# Fitting a helical minibinder to a BFN domain

The target, a bacterial BFN domain-containing protein, presents a chemically mixed site, with hydrocarbon side chains on a helix and nearby strands lying close to histidines and charged loops. A binder has to cover the greasy parts without leaving polar groups buried and unpaired.

Target sequence: MLHAKIETLGVDPQNGSVVVLLRTENDKLLPIVIGPLEAHHIVVALQGEKPPRPLTPDLLLSVMEMLQAKLKRVEIVDLRDGTFYARLILEHRGIELEVDARPSDAMALALRAGAPILVAEEVVEKAGVEEANIRPHGAAEA

Starting binder, 76 residues: NEYEDVALHLISYIEKLIKYLEKRGKPSDKEILEKLRKYKSIAKDIKKNAEKANEKDGKILAKILIELMDIKKELQ

Computed backbone of the complex, before any changes:
């Protein structure tokens, strides 16, 4: 597993899709296509903005806190047929629990909780790109 | 619905940025202020019609949101 951080978000100029760029600790960029509403959840957390109403990730964290389940980390674990798979790693009463999640939801939660984002090495091998292949001010071509 | 919530947040965020830039009063902010006012108008139109909003409207809101993020970076 490699540590990663959200480098930025961009919009694919050809189709308007939102792409999250993750930078892994081995200096690769991993482009992940996400939905436009899910992008809102991520950007709000990156900017530290407080929307007028709590967003779904805020509510989910509140429920997890009430149930004494701590988000320890999120993991992007697989890429199959163009789809990325993620999981939440929770701690509840000394036990680790795994919950399947979309990468967009996992990242939104990780940012809010201050939890690390990890990526499987084989996912980076399959879909990671070098910085030189990224156009200025744009998303990576995958 | 969620489109209305996103649009409302964008309007609030844009209004804060406009207020900040108008208060500091730099003439070089004219182009940024025009862009922000345009984005506010677009977000208001989507909010007004949120019940009929679709994926294209979501992509428009997301594009505005990302451009606001870039503008904030330039101001820092």
């Amino acid at each position: 597993m490699l540590h990663a951080k959200i480098e930025t978000l961009g919009v694919d100029p050809q189709n308007g899709s939102v792409v999250v760029l993750l930078r892994t600790e081995n200096d690769k960029l991993l482009p992940i296509v996400i939905g436009p509403l899910e992008a809102h959840h991520i950007v709000v957390a990156l900017q530290g903005e407080k929307p007028p109403r709590p967003l779904t990730p805020d509510l989910l964290l509140s429920v997890m806190e009430m149930l004494q389940a701590k988000l320890k980390r999120v993991e992007i674990v697989d890429l199959r047929d163009g789809t990325f798979y993620a999981r939440l790693i929770l701690e509840h009463r000394g036990i680790e629990l795994e919950v399947d999640a979309r990468p967009s939801d996992a990242m939104a939660l990780a940012l809010r909780a201050g939890a690390p984002i990890l990526v499987a090495e084989e996912v980076v091998e399959k879909a990671g790109v070098e910085e030189a292949n990224i156009r200025p001010h744009g998303a990576a071509e995958a | 619905n969620e489109y209305e919530d996103v649009a409302l947040h964008l309007i609030s965020y844009i209004e804060k940025l406009i207020k900040y830039l108008e208060k500091r009063g730099k003439p070089s902010d004219k182009e940024i202020l025009e862009k922000l006012r345009k984005y506010k108008s677009i977000a208001k139109d989507i909010k007004k019609n949120a019940e009929k909003a679709n994926e294209k409207d979501g992509k428009i809101l997301a594009k505005i949101l990302i451009e606001l993020m870039d503008i904030k970076k330039e101001l820092q």

All structures and effects here are computed, by comparing modelled interfaces, and none is measured. Each variant is judged against the parent, the best design so far. Edits are always in the binder.

## The polar rim and the second helix

Q: What happens when Lys72 changes to Met?

A: The edit is predicted to be harmful. In the binder's third helix, Lys72 only grazes target Gln47 and Glu49, yet with Met there is no reliable placement of the binder. A positive charge may suit this polar rim even without close contact.

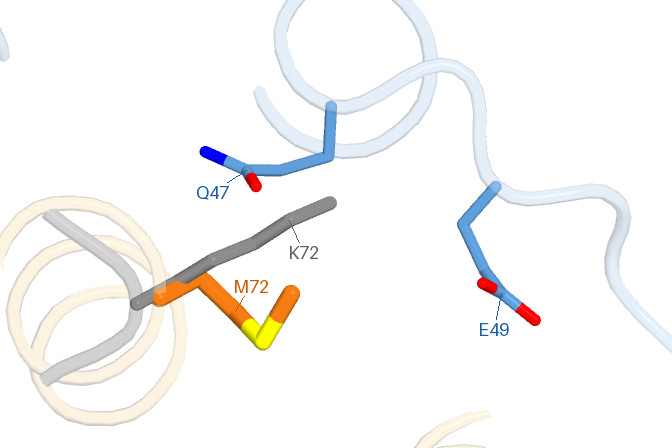
Lys72 to Met near target Gln47 and Glu49, with the old side chain gray, the new one orange and target residues blue. Throughout, dashed lines are the polar contacts of just the one model drawn; a bond that most other predictions lack is treated as absent in the text.

Q: How does Arg37 to Glu compare?

A: Predicted binding is essentially unchanged, and the parent stays. Neither side chain at this second-helix position keeps a contact with the target, which probably explains why reversing the charge matters so little.

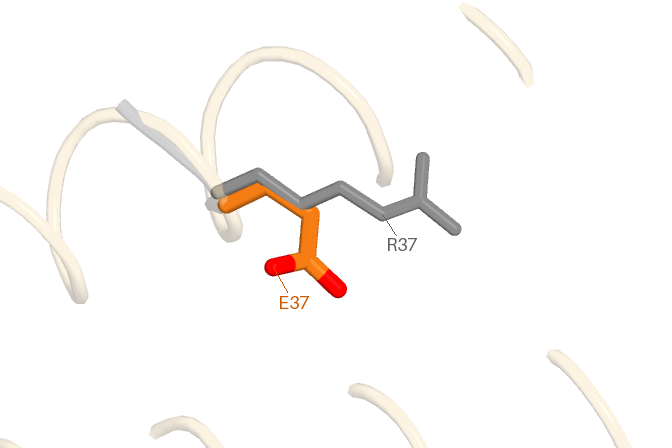
Arg37 to Glu, with no target residue near enough to draw.

## The face of the target helix

Q: What follows from Gly58 to Leu with Met69 to Phe?

A: The modelled interaction gets much weaker. In the parent's third helix, Gly58 skims target Pro36, while Met69 rests against target Val43 and Gln47. The variant has no dependable pose. Crowding is plausible, but either edit could be responsible.

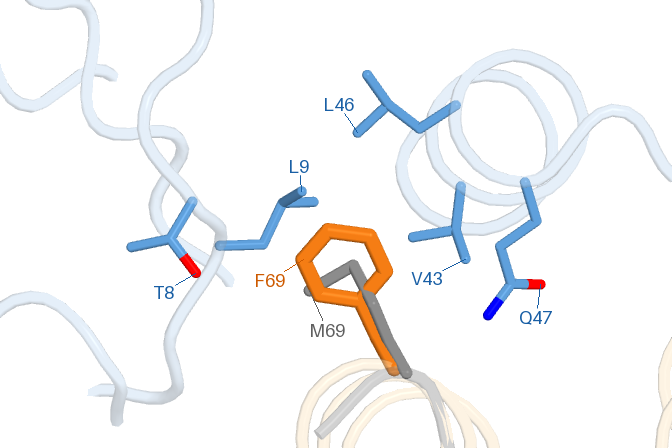
Met69 to Phe among target Leu9, Val43, Leu46 and Gln47.

Q: And Val6 to Asn with His9 to Met?

A: This is a far poorer predicted binder, whose position is uncertain. Both original first-helix residues lie against target His40; His9 also hydrogen-bonds to it and touches target Pro51. The pair of edits makes a greasy contact polar and removes a hydrogen-bonding ring, and their effects cannot be separated.

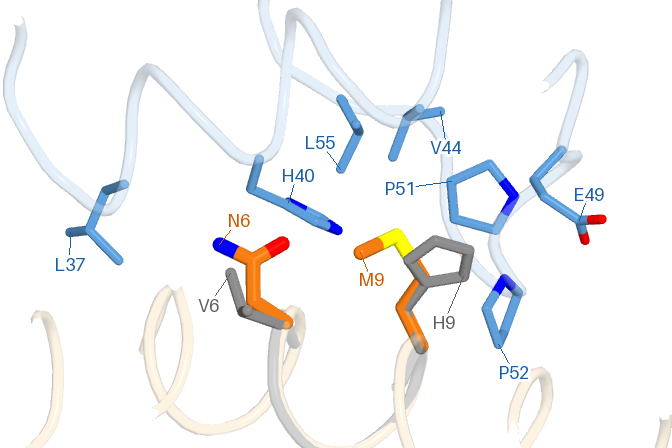
Val6 to Asn and His9 to Met, laid onto the parent's pose near target Leu37, His40 and Pro51.

Q: What does Leu65 to Lys do?

A: The modelled interaction weakens. Leu65, in the third helix, covers target His40 and Val43. Lys keeps Val43 and forms a salt bridge with target Glu49, but gives up His40, and binder Tyr13 loses its hydrogen bond to target Gln47. The new charge pair apparently cannot make up for the lost nonpolar fit.

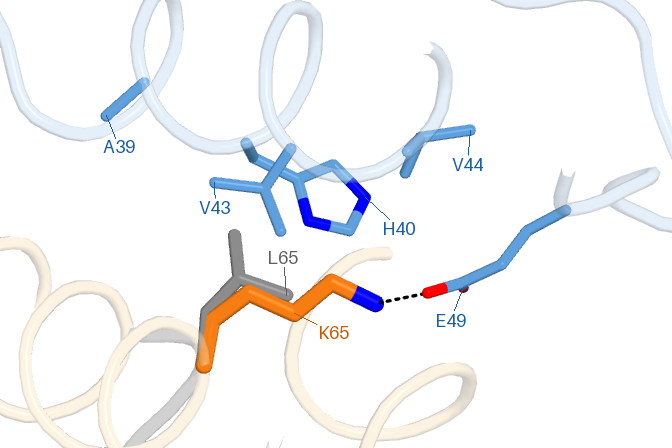
Leu65 to Lys beside target His40, Val43 and Glu49.

## The first helix and its neighbors

Q: How does the binder fare with Tyr3 to Met and Lys73 to Arg?

A: Together they are predicted to be harmful. Met3 leans on target Leu37 as Tyr3 does. At the end of the third helix, Lys73 brushes target Glu7 and Thr8, and Arg only Thr8. These small differences do not explain the loss.

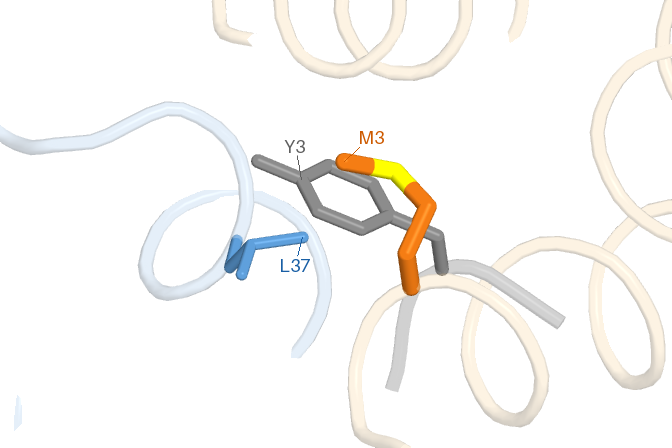
Tyr3 to Met beside target Leu37.

Q: What about Val6 to Met?

A: This edit is predicted to be helpful, and the variant becomes the parent. Both residues sit against target His40, so no new partner accounts for the gain. The longer, unbranched Met may mold to the ring better, and it generally suits a helix better than Val.

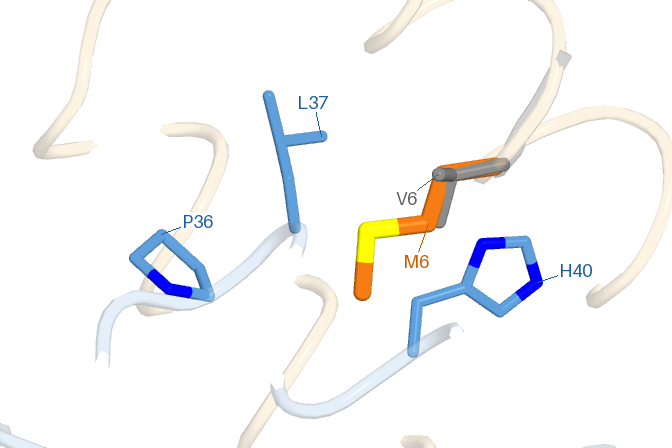
Val6 to Met near target Pro36, Leu37 and His40.

Q: What is the effect of Tyr13 to Thr with Leu33 to Ile?

A: The modelled interaction gets stronger, and both edits are carried forward alongside Met6. Tyr13 hydrogen-bonds to target Gln47 and lies against Glu49, whereas Thr hardly reaches Glu49. Position 33, in the second helix, has no lasting target contact either way.

Elsewhere, binder His9 gains a hydrogen bond to target Glu49, and Leu65 reaches target Ala39. Binder Ile66 trades target Gly10 and Val18 for Val11, and Met69 leaves target Gln47. The helices may be settling into a better fit, though neither edit can be credited alone.

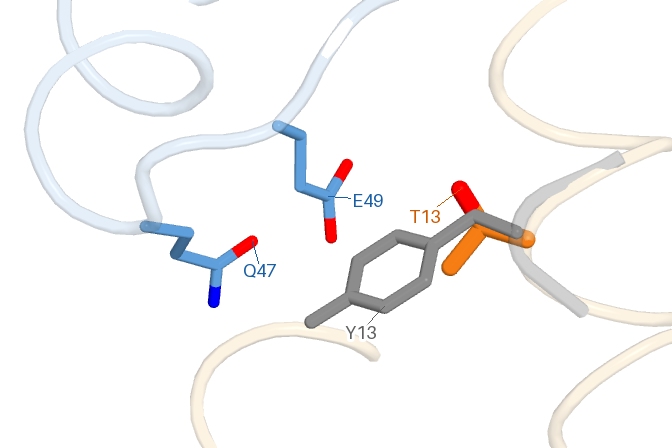
Tyr13 to Thr near target Gln47 and Glu49.

## Around target Pro36 and His40

Q: What comes of Ala62 to Val with Lys63 to Glu?

A: Predicted binding falls sharply. In the third helix, Ala62 touches target Pro36, and Val adds Val18 and Ala39. Glu63 presses on target Val11, which Lys only grazes. Meanwhile, binder Lys59 shifts its hydrogen bond from the backbone of target Asn15 to Gly16, and Leu65 and Ile66 lose their newly gained contacts. Extra bulk or an acid against a greasy side chain could be the cause.

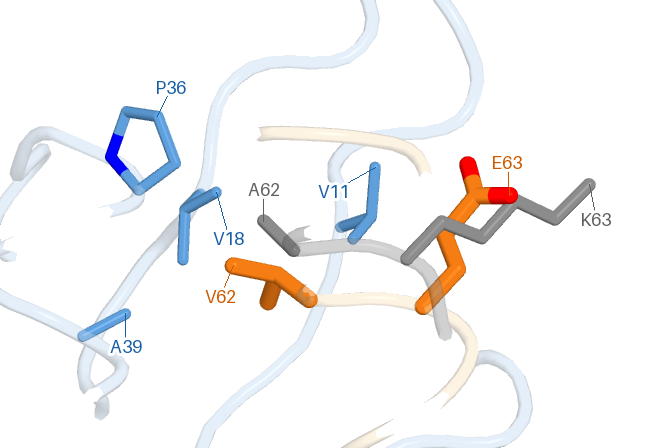
Ala62 to Val and Lys63 to Glu near target Val11, Val18, Pro36 and Ala39.

Q: How do Glu2 to Asp and His9 to Tyr compare with the parent?

A: The pair is predicted to be harmless but is not kept. Asp2 still touches target Leu37. Tyr9 retains packing on target His40 and the hydrogen bond to Glu49, but loses the His40 hydrogen bond and trades Pro51 and Pro52 for Val44 and Glu49. Binder Asp5 also loses its salt bridge to target Arg53, and Lys72 a hydrogen bond to target Gln47. Gains and losses may offset each other.

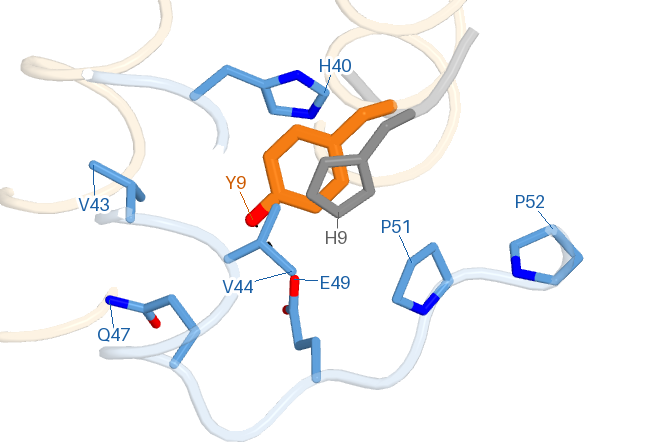
His9 to Tyr among target His40, Val44, Glu49 and Pro51.

Q: What if His9 to Tyr comes with Leu68 to Asn?

A: The modelled interaction holds about level, so the parent stands. Tyr9 makes the same contacts as before, and third-helix position 68 has no persistent target partner. Both results suggest that position 9 accepts either ring able to donate a hydrogen bond.

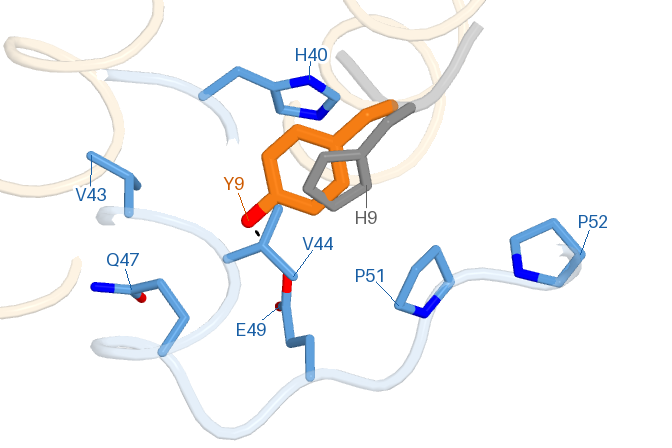
His9 to Tyr near target His40, Val44 and Glu49.

Q: What results from Glu2 to Tyr with Ala62 to Glu?

A: The combination is predicted to be very harmful, and no trustworthy pose emerges. In the parent, Glu2 touches target Leu37 and Ala62 meets target Pro36. A large acid may fit poorly against proline, but the new ring at position 2 could also contribute.

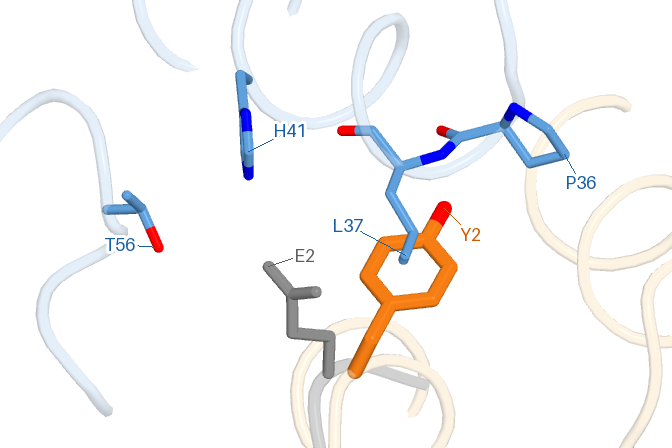
Glu2 to Tyr, laid onto the parent's pose near target Pro36, Leu37 and His41.

## The target's strands and adjoining helix

Q: How does Leu65 to Glu with Ile66 to Phe turn out?

A: It is a poorer predicted binder. Glu65 hydrogen-bonds to target His40 and keeps Val43 but loses Ala39. Ile66 touches target Leu9 and Val11, and Phe adds Gly10, Val18, Ala39 and Val43. However, binder His9 and Lys59 lose their hydrogen bonds to target His40 and Asn15. A charge or a bulky ring here may disturb the surrounding fit despite the added contacts.

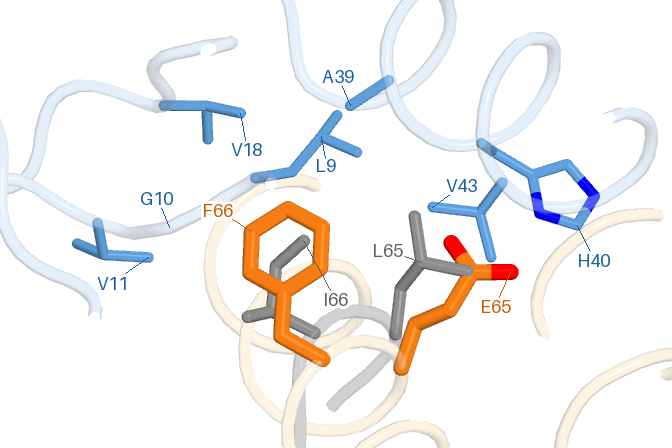
Leu65 to Glu and Ile66 to Phe near target Leu9, Val11, His40 and Val43.

Q: What do Met6 to Val and Asp45 to Glu do together?

A: They weaken the modelled interaction. In this parent Met6 spans target Pro36 and His40, while Val reaches only His40. Binder Met69 also loses target Leu9. Second-helix position 45 makes no sustained target contact, so the shorter residue 6 is the likelier cause, in line with the earlier single edit.

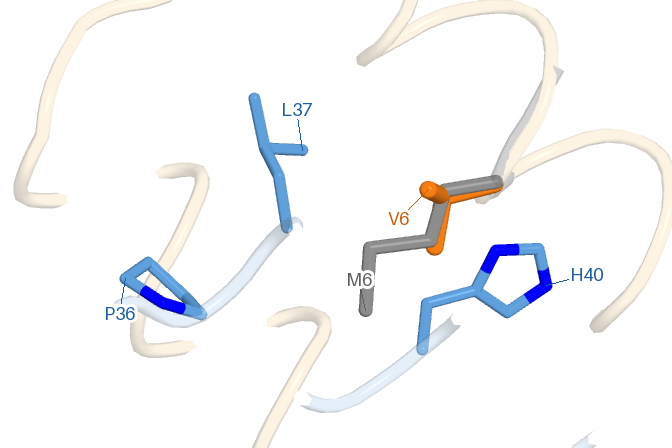
Met6 to Val near target Pro36, Leu37 and His40.

Q: What happens with Gly58 to Trp and Met69 to Trp?

A: The result is a much poorer predicted binder in a different pose. Gly58 originally skims target Pro36, and Met69 fits against target Leu9 and Val43. Trp58 instead meets target Pro31, Phe84 and Ala127, and Trp69 meets target Thr8, Gly10 and Leu21. The original arrangement probably lacks room for one or both rings.

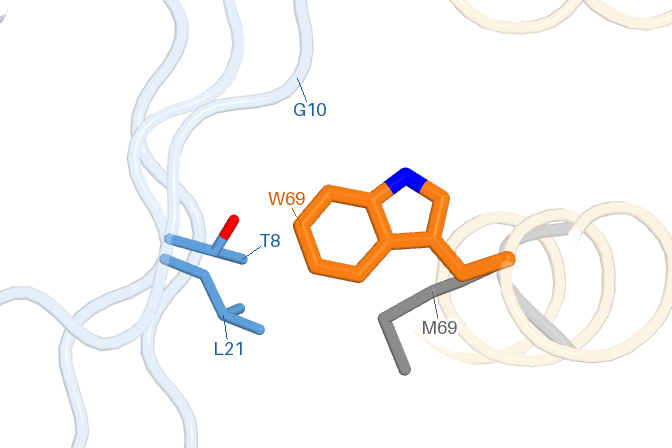
Met69 to Trp near target Thr8, Gly10 and Leu21, with the parent laid onto the new pose.

## The binder's amino-terminal end

Q: What is the effect of Leu8 to Val?

A: It is predicted to be harmless, with no gain to carry forward. Both side chains only brush target Pro52, so the interface seems to depend little on this position.

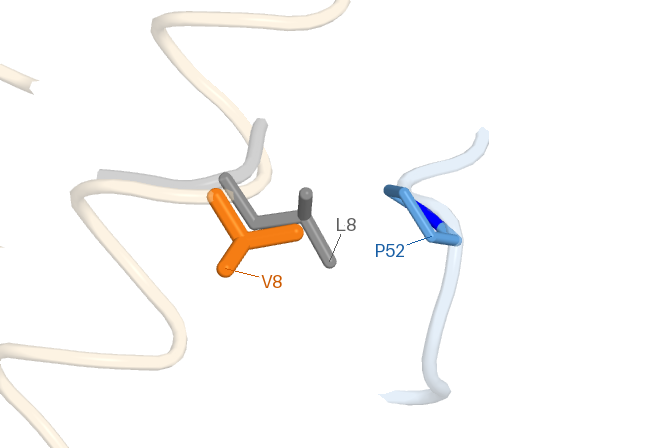
Leu8 to Val near target Pro52.

Q: And Glu2 to Asp with Met6 to Leu?

A: The modelled interaction becomes far weaker, and the binder shifts pose. Residue 2 leaves target Leu37 for Gly82 and Phe84, while residue 6 leaves target Pro36 and His40 for Val33. Asp2 is tolerated alongside Tyr9, so suspicion falls on the branched Leu, although it is never tested alone.

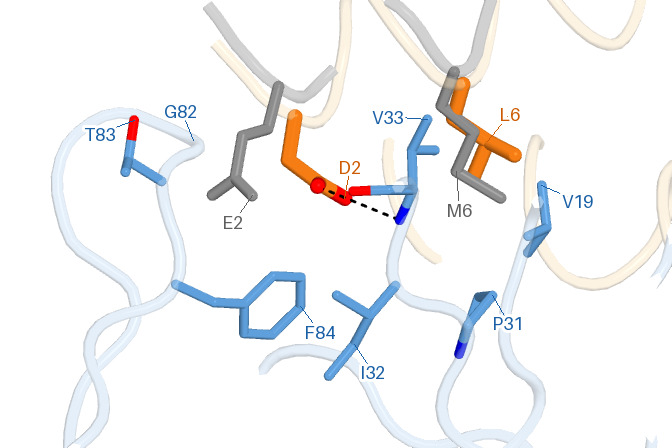
Glu2 to Asp and Met6 to Leu near target Val33, Gly82 and Phe84, with the parent laid onto the new pose.

Q: What does Glu2 to Gln change?

A: Predicted binding stays about the same, and the parent is retained. Gln touches target Leu37 just as Glu does, suggesting that the charge is dispensable.

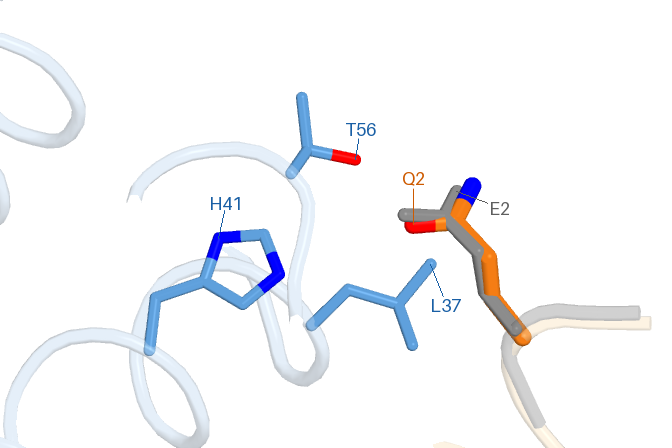
Glu2 to Gln near target Leu37, His41 and Thr56.

## What this target asks of a binder

The best design carries Val6 to Met, Tyr13 to Thr and Leu33 to Ile. It is a far better predicted binder than the start, with a confidently modelled interface.

Final binder: NEYEDMALHLISTIEKLIKYLEKRGKPSDKEIIEKLRKYKSIAKDIKKNAEKANEKDGKILAKILIELMDIKKELQ

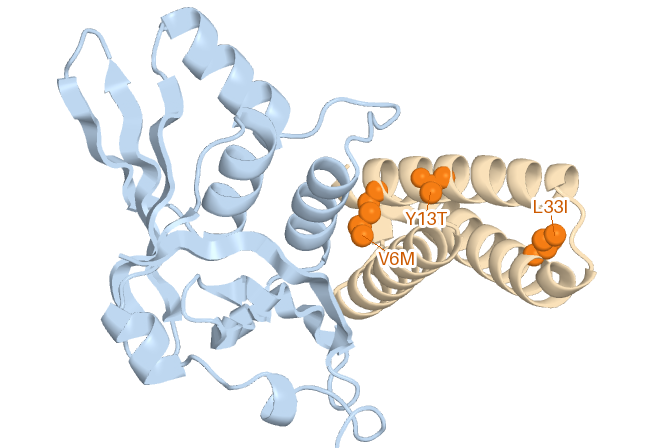
The final complex, with the target pale blue, the binder pale orange and side chains that differ from the start as orange spheres.

The predictions favor nonpolar side chains of moderate size at the center: flexible Met6 against target Pro36 and His40, Leu65 over target Ala39, His40 and Val43, and Ile66 and Met69 around target Leu9. Binder position 9 suits His or Tyr, packing on target His40 and hydrogen-bonding to Glu49.

At the rim, the favored design pairs Asp5 with target Arg53, Lys59 with the backbone of target Asn15, Lys72 with target Gln47 and Glu49, and Lys73 with target Thr8. Tyr3 covers target Leu37, and position 2 accepts Gln in place of Glu.

The predictions argue against a charge at binder position 65 and against Met in place of Lys72. They also discourage enlarging Gly58 or Ala62, or putting aromatic rings at 66 or 69, though that evidence comes only from paired edits. Added contacts are no assurance of stronger predicted binding.